Design review of a minibinder against a Nudix hydrolase domain-containing protein

The starting design was a helical minibinder of 93 residues, and modelling could not place it reliably on its target, a Nudix hydrolase domain-containing protein. All structures described here were computed, and the binding outcomes are predictions drawn from them, not measurements.

Target sequence: MTMLYKKKVHAYITREKEGVMQLLVFKHRDIREAGIQVPGGTVYEGETLEAAILREVQEESGLRHFCIERFLSDYIIYMKEKKEYQKRHFFHISLLTDVKDTWEHIVSAGEEDKGLVFCYEWIDINKCPELAGKQGEFLHLLEDVYVK

Starting binder sequence: GESDEEYKERFSKEAEEKFKKAIDEQFEAFSKATDEGKKRIALANAATASAYLLEVGKDNSELSAEVLKAFFDALDSGDYEKGISKIKEIVKQ

Co-folded model of the target and the binder:
């Protein structure tokens, strides 16, 4: 059996502010039902996961200056609406510079997402709501980050 | 929002020390990496921090672009050692 699946990357971007560990999330400005999400997207053919996560974070959030702390984990999920399997790879990302508390970003690239507006905000990682599409599956692997 | 000029000014006052430290830490992490995934992460981090320091901290977009090219060339070839060495050379000046 050959499983056809699309490779995806997702970023858990964190910061510490006033003793609180925070996670960067976004909502679509114009598509309320899309829920709360983290940056991510499709890995292109021939692209490494690391190159993909650097590119996707920049395209979807506008952030340019961050570090990949580590690969966390992956899972395969069937996306019923798209009729496809996806293998989703999650990375922990930290910032090299201070970043605004909120901003809107017009997505600069991507076949289906270009032109959409993502509204970014930071949430206390200990009070993180359920993320859309099981994007929160590996937040528990950040325990050493927010134990401090 | 903050303009590019304002961001560059804040960067040079706050982040230069953090970026220099982060770059050195990634060179060390690369040398200690035991698998290719960890090598790719260290290479990526070294490249992005170096490119930013060169572009914003040293006002050298040309060298910043050379760092990013070295990174992507290394990913295409699989020769991560060559990539990290080229980045070190560019930043060393």

Each mutant was made from the best design at that point, called the template, and compared with it. All mutations were in the binder.

For G1W with E55G, predicted binding to the target was lower. The pair put a large aromatic residue in the binder's N-terminal loop and removed a charged side chain from helix 2. Glycine tends to destabilize a helix, which may have contributed, but neither design had a dependable placement, so no contact explained the loss. The template was kept.

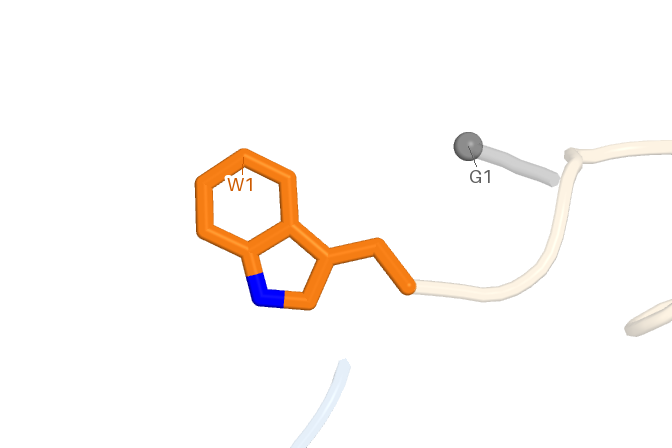
Close-up of G1W with the old binder laid onto the new pose, the old side chain gray and the new one orange; target residues, blue elsewhere, are too distant to appear. Here and below, any dashes link polar atoms that lie close in one sampled model; the discussion ignores those that don't recur across predictions.

As a variant of the template, Y7T was predicted to be about as effective a binder. It replaced an aromatic ring in helix 1 with a small polar side chain. The tyrosine's position relative to the target had been uncertain, and the threonine found no consistent partner there. The mutation was not carried forward.

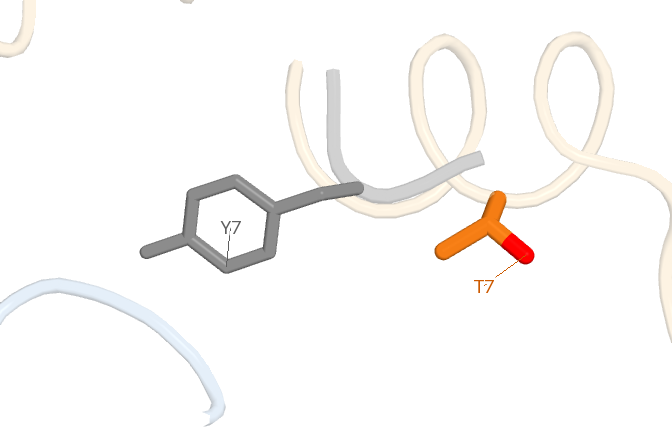
Close-up of Y7T, with the old binder laid onto the new pose and no target residue near enough to draw.

With N45Y, modelled binding came out weaker than for the template. A compact amide in helix 2 gave way to a bulky phenol ring. Neither version settled convincingly on the target, leaving no contacts to compare, and N45 stayed.

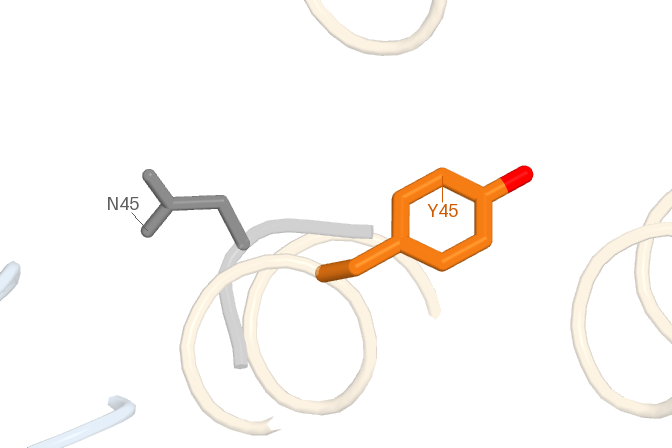
Close-up of N45Y, with the old binder superposed on the new pose and no target residue in range.

For Y7R with F72W, predicted binding was higher, and this mutant became the template. The binder now had a defined placement, with helix 2 lying across the target's helical residue E50 and its strand residues F66 to I68. Yet neither R7 in helix 1 nor W72 in helix 3 touched the target consistently. The benefit may have been indirect, through the binder's own packing or its surface charge, and could not be assigned to either mutation alone.

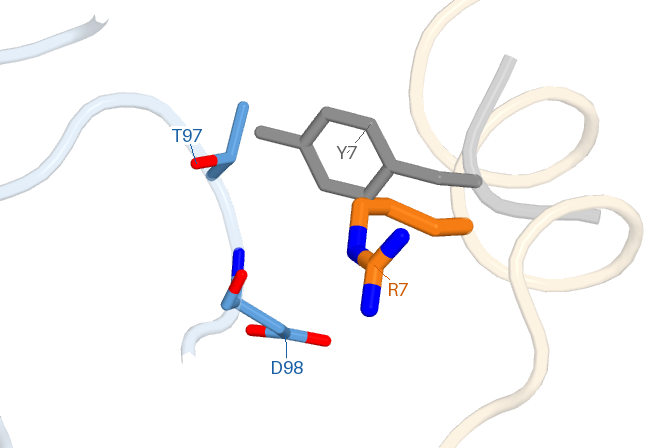
Close-up of Y7R with target residues T97 and D98, the old binder laid onto the new pose.

As a variant of the new template, I41V was a weaker predicted binder. I41, in helix 2, had rested against target E50 and I68, and with valine the placement became uncertain. Valine keeps the branching of isoleucine but is one carbon shorter, so the full reach of the side chain was probably needed to fill this space. I41 was retained.

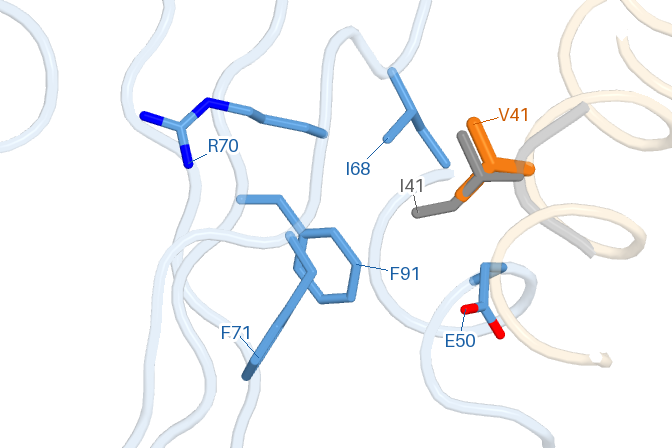
Close-up of I41V with target residues E50, I68, R70, F71 and F91.

With K82Q, computed binding came out about equal to the template's. Neither the lysine nor the glutamine at this helix 4 position had a lasting contact with the target, which probably explains why removing the charge mattered little. The template did not change.

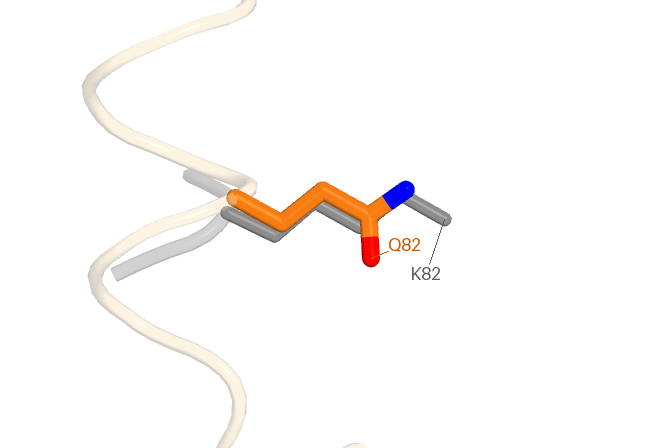
Close-up of K82Q, with no target residue close enough to show.

For R7V with G37N, predicted binding was much lower, and the pair was dropped. Binder R7 had held no regular target contact, while G37 in helix 2 had just grazed target E50. The mutant could not be placed reliably. Adding a side chain where glycine approached the target may have caused crowding, but the loss of the arginine could also have contributed.

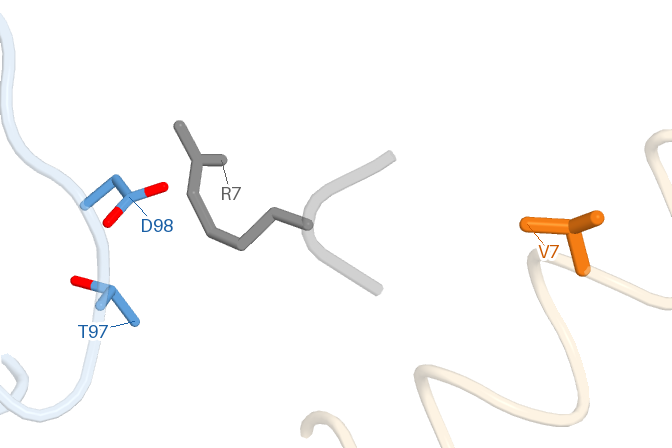
Close-up of R7V with target residues T97 and D98, the mutant laid onto the template's pose.

As a variant of the template, R40E with L75F was predicted to bind more weakly. R40 in helix 2 had lain against target T48 and E50 and formed a salt bridge with E50, while L75 in helix 3 had touched target A51. The mutant had no clear placement and was set aside. Glutamate would face E50 with a like charge, a plausible cause, although the larger ring at position 75 may also have fitted poorly.

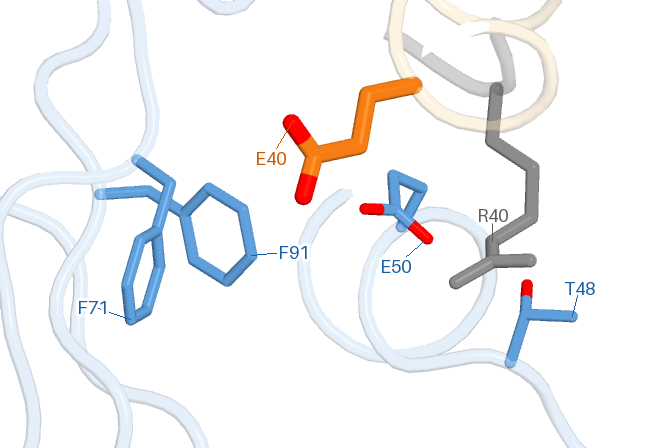
Close-up of R40E with target residues T48, E50, F71 and F91, the mutant superposed on the template's pose.

With N45M, modelled binding came out far weaker than for the template. Binder N45 had packed against target C67 and hydrogen-bonded to the backbone of I68; with methionine, the complex was no longer well defined. Exposed strand backbone favors a polar partner, and methionine lacks the amide that supplied one. Tyrosine had also fared worse here in the starting design, suggesting a need for a compact hydrogen-bonding group. N45 was kept.

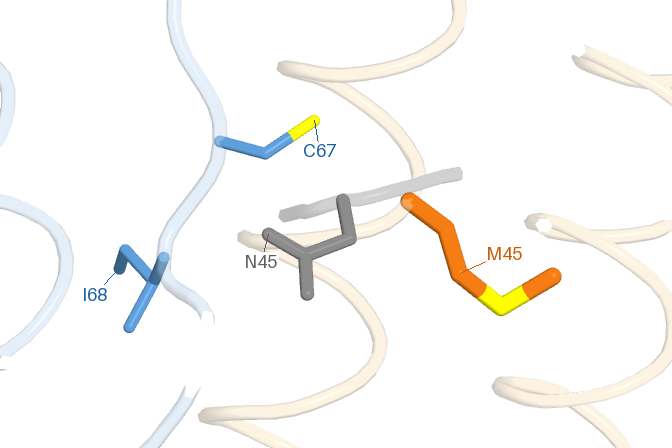
Close-up of N45M with target residues C67 and I68, the mutant laid onto the template's pose.

For I41Y, predicted binding was much lower. The isoleucine's packing against target E50 and I68 gave way to an uncertain placement, and the mutation was discarded. Since the smaller valine had also lost ground, the site seemed to require a close fit, with tyrosine probably too large for it.

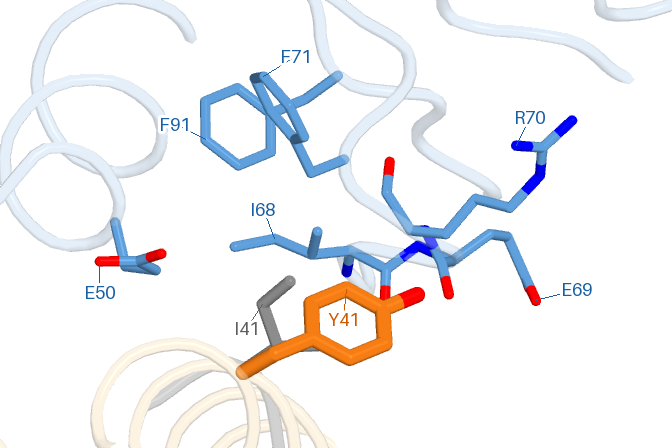
Close-up of I41Y with target residues including E50, I68, R70 and F71, the mutant overlaid on the template's pose.

As a variant of the template, G37R with Y52Q was a weaker predicted binder. In binder helix 2, G37 had brushed target E50, while Y52 had rested against target H65, L96 and T97 and hydrogen-bonded to the backbone of L96. The mutant's position on the target was unclear. Losing the ring against these loops or adding a long side chain at 37 could each have been responsible, and neither mutation was kept.

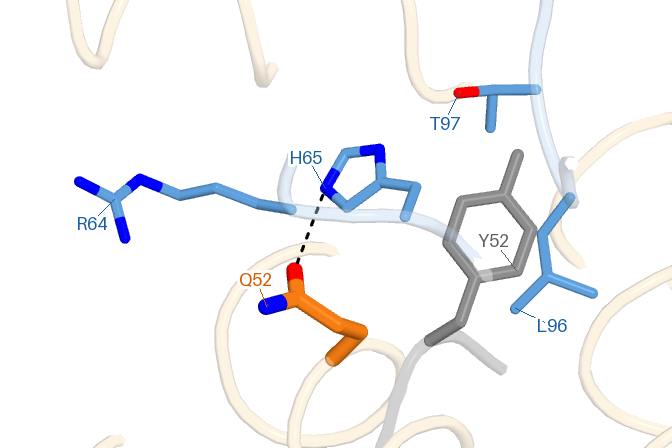
Close-up of Y52Q with target residues R64, H65, L96 and T97.

With I41L, modelled binding came out far weaker than for the template. Leucine matches isoleucine in size and hydrophobic character, yet the mutant had no reliable pose to preserve the contacts with target E50 and I68. Taken with valine and tyrosine, this suggested that both the length and the branch point of isoleucine mattered. I41 again stayed.

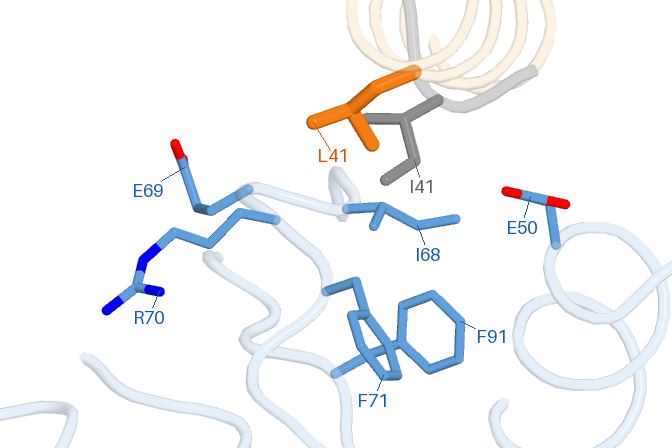
Close-up of I41L with target residues including E50, I68, R70 and F71.

For T48N, computed binding was much higher, and this mutant became the template. The binder's threonine, in helix 2, had hydrogen-bonded to the backbone of target F66. Asparagine kept that partner, also bonded to the backbone of R64, and packed against L54. Its amide reaches farther than a threonine hydroxyl and has separate donor and acceptor groups, which probably suited the backbone where the target's loop runs into the strand.

The binder also shifted. Its F19 gained contact with target H65 and its A44 with L54, while its Y52 met R64 and left T97, and its L75 moved off A51. Some of the gain may have come from this reseating.

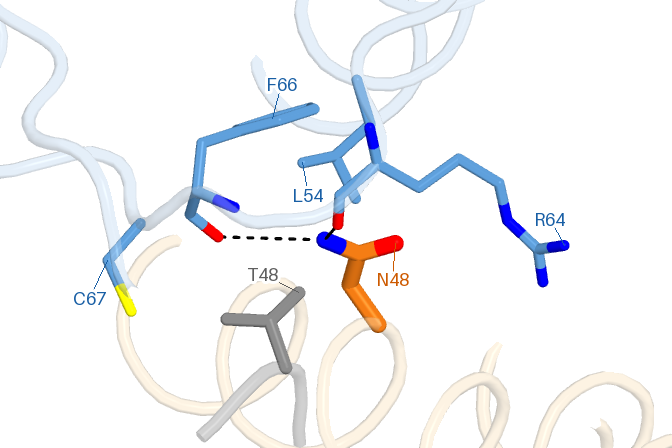
Close-up of binder T48N with target residues L54, R64, F66 and C67.

As a variant of the new template, F71Y was a stronger predicted binder and replaced it in turn. Both the old and the new ring, in binder helix 3, rested on target A51 and L54, so the contacts did not explain the gain. Tyrosine preserved the aromatic cover over this hydrophobic patch, and its hydroxyl may have suited a partly exposed position.

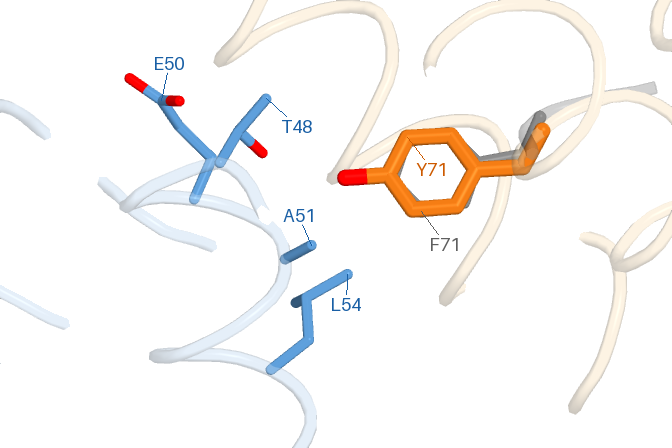
Close-up of binder F71Y with target residues T48, E50, A51 and L54.

With E2L, predicted binding came out about equal to the template's. The position lay in the N-terminal loop, where neither glutamate nor leucine engaged the target consistently. The added hydrophobic surface apparently had nothing to meet, and the mutation was not adopted.

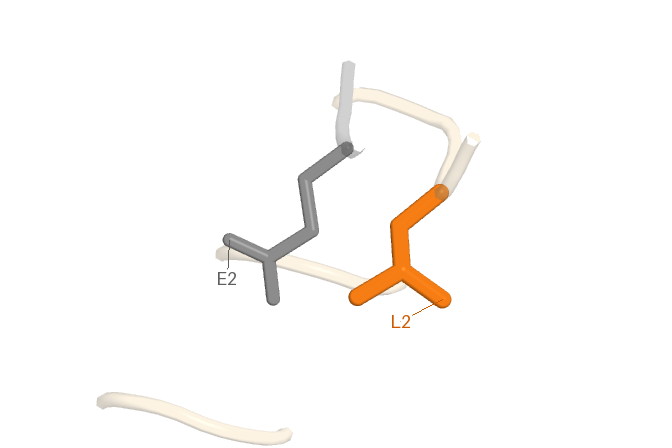
Close-up of E2L, with no target residue near enough to draw.

For F19V, modelled binding held roughly steady. F19 in helix 1 had touched target H65, L96 and T97, whereas valine reached only L96. The ring's extra contacts with these loops therefore seemed to add little. The template kept F19.

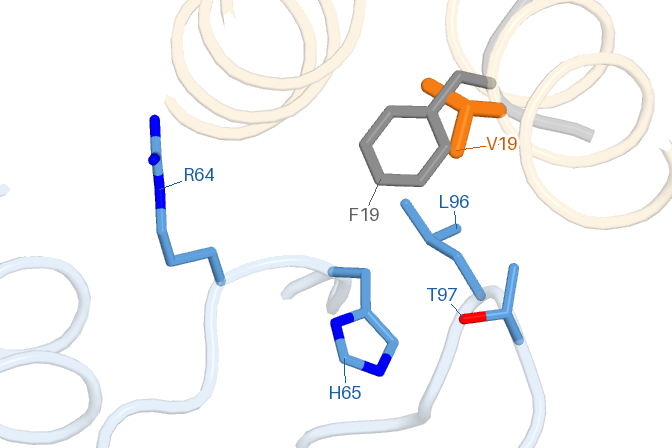
Close-up of F19V with target residues R64, H65, L96 and T97.

As a variant of the template, A44F was a far weaker predicted binder. A44 in helix 2 had sat against target L54, and phenylalanine extended to F66 and I68 as well. Binder Y52 regained target T97, but binder R40 lost its packing against target T48 and E50, and binder F19 lost H65. The ring probably acted as a wedge, making local contacts at the expense of the surrounding fit. Alanine was retained.

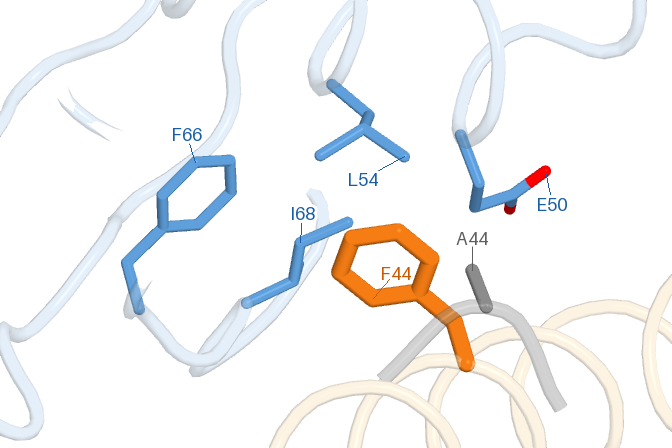
Close-up of A44F with target residues E50, L54, F66 and I68.

With R40Y, computed binding came out far weaker than for the template, and the mutation was not kept. Arginine had provided packing against target T48 and E50 and the salt bridge to E50, while the tyrosine mutant had no dependable placement. Tyrosine and the earlier glutamate both removed the positive charge, supporting the inference that pairing with E50 helped hold the binder in position.

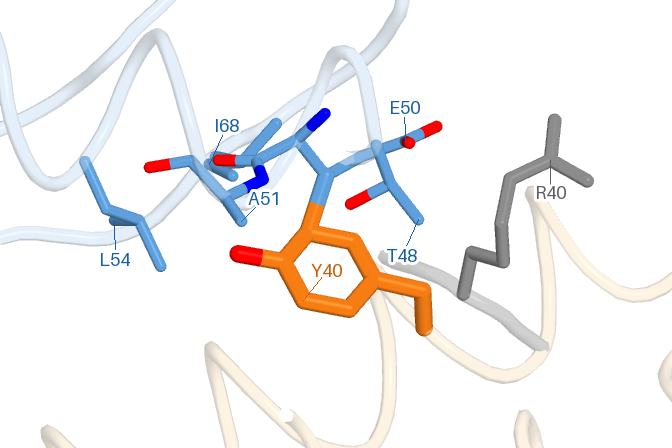
Close-up of R40Y with target residues T48, E50, A51, L54 and I68.

The best design overall carried Y7R, T48N, F71Y and F72W. Its predicted binding was far better than that of the starting design, and its interface was modelled with confidence.

Final binder sequence: GESDEERKERFSKEAEEKFKKAIDEQFEAFSKATDEGKKRIALANAANASAYLLEVGKDNSELSAEVLKAYWDALDSGDYEKGISKIKEIVKQ

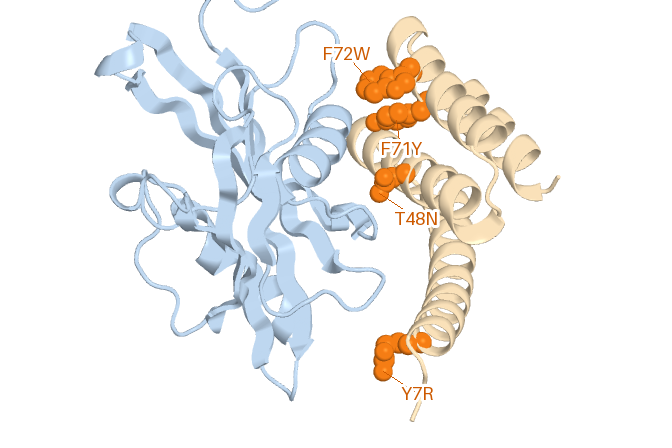
The whole final complex, with the target pale blue, the binder pale orange and the side chains that differ from the start as orange spheres.

The predictions favored an interface carried by binder helix 2: arginine at 40 to pair with target E50, isoleucine at 41 against I68 and R70, a small alanine at 44 over L54, and asparagines at 45 and 48 to hydrogen-bond with the target backbone, at I68 and at R64 and F66 respectively. In helix 3, tyrosine was preferred at 71, covering target A51 and L54, with W72 also reaching A51 in the final model. Around this core, binder Y52 lay against target R64 and H65, E55 formed a salt bridge with R64, and F11 touched T97, though none of these was tested alone. Binder positions 2, 19 and 82 tolerated the changes tried. The predictions argued against removing the positive charge at 40, altering the size or branching at 41, adding bulk at 44 or replacing the amide at 45, and, less certainly, against putting a side chain on G37.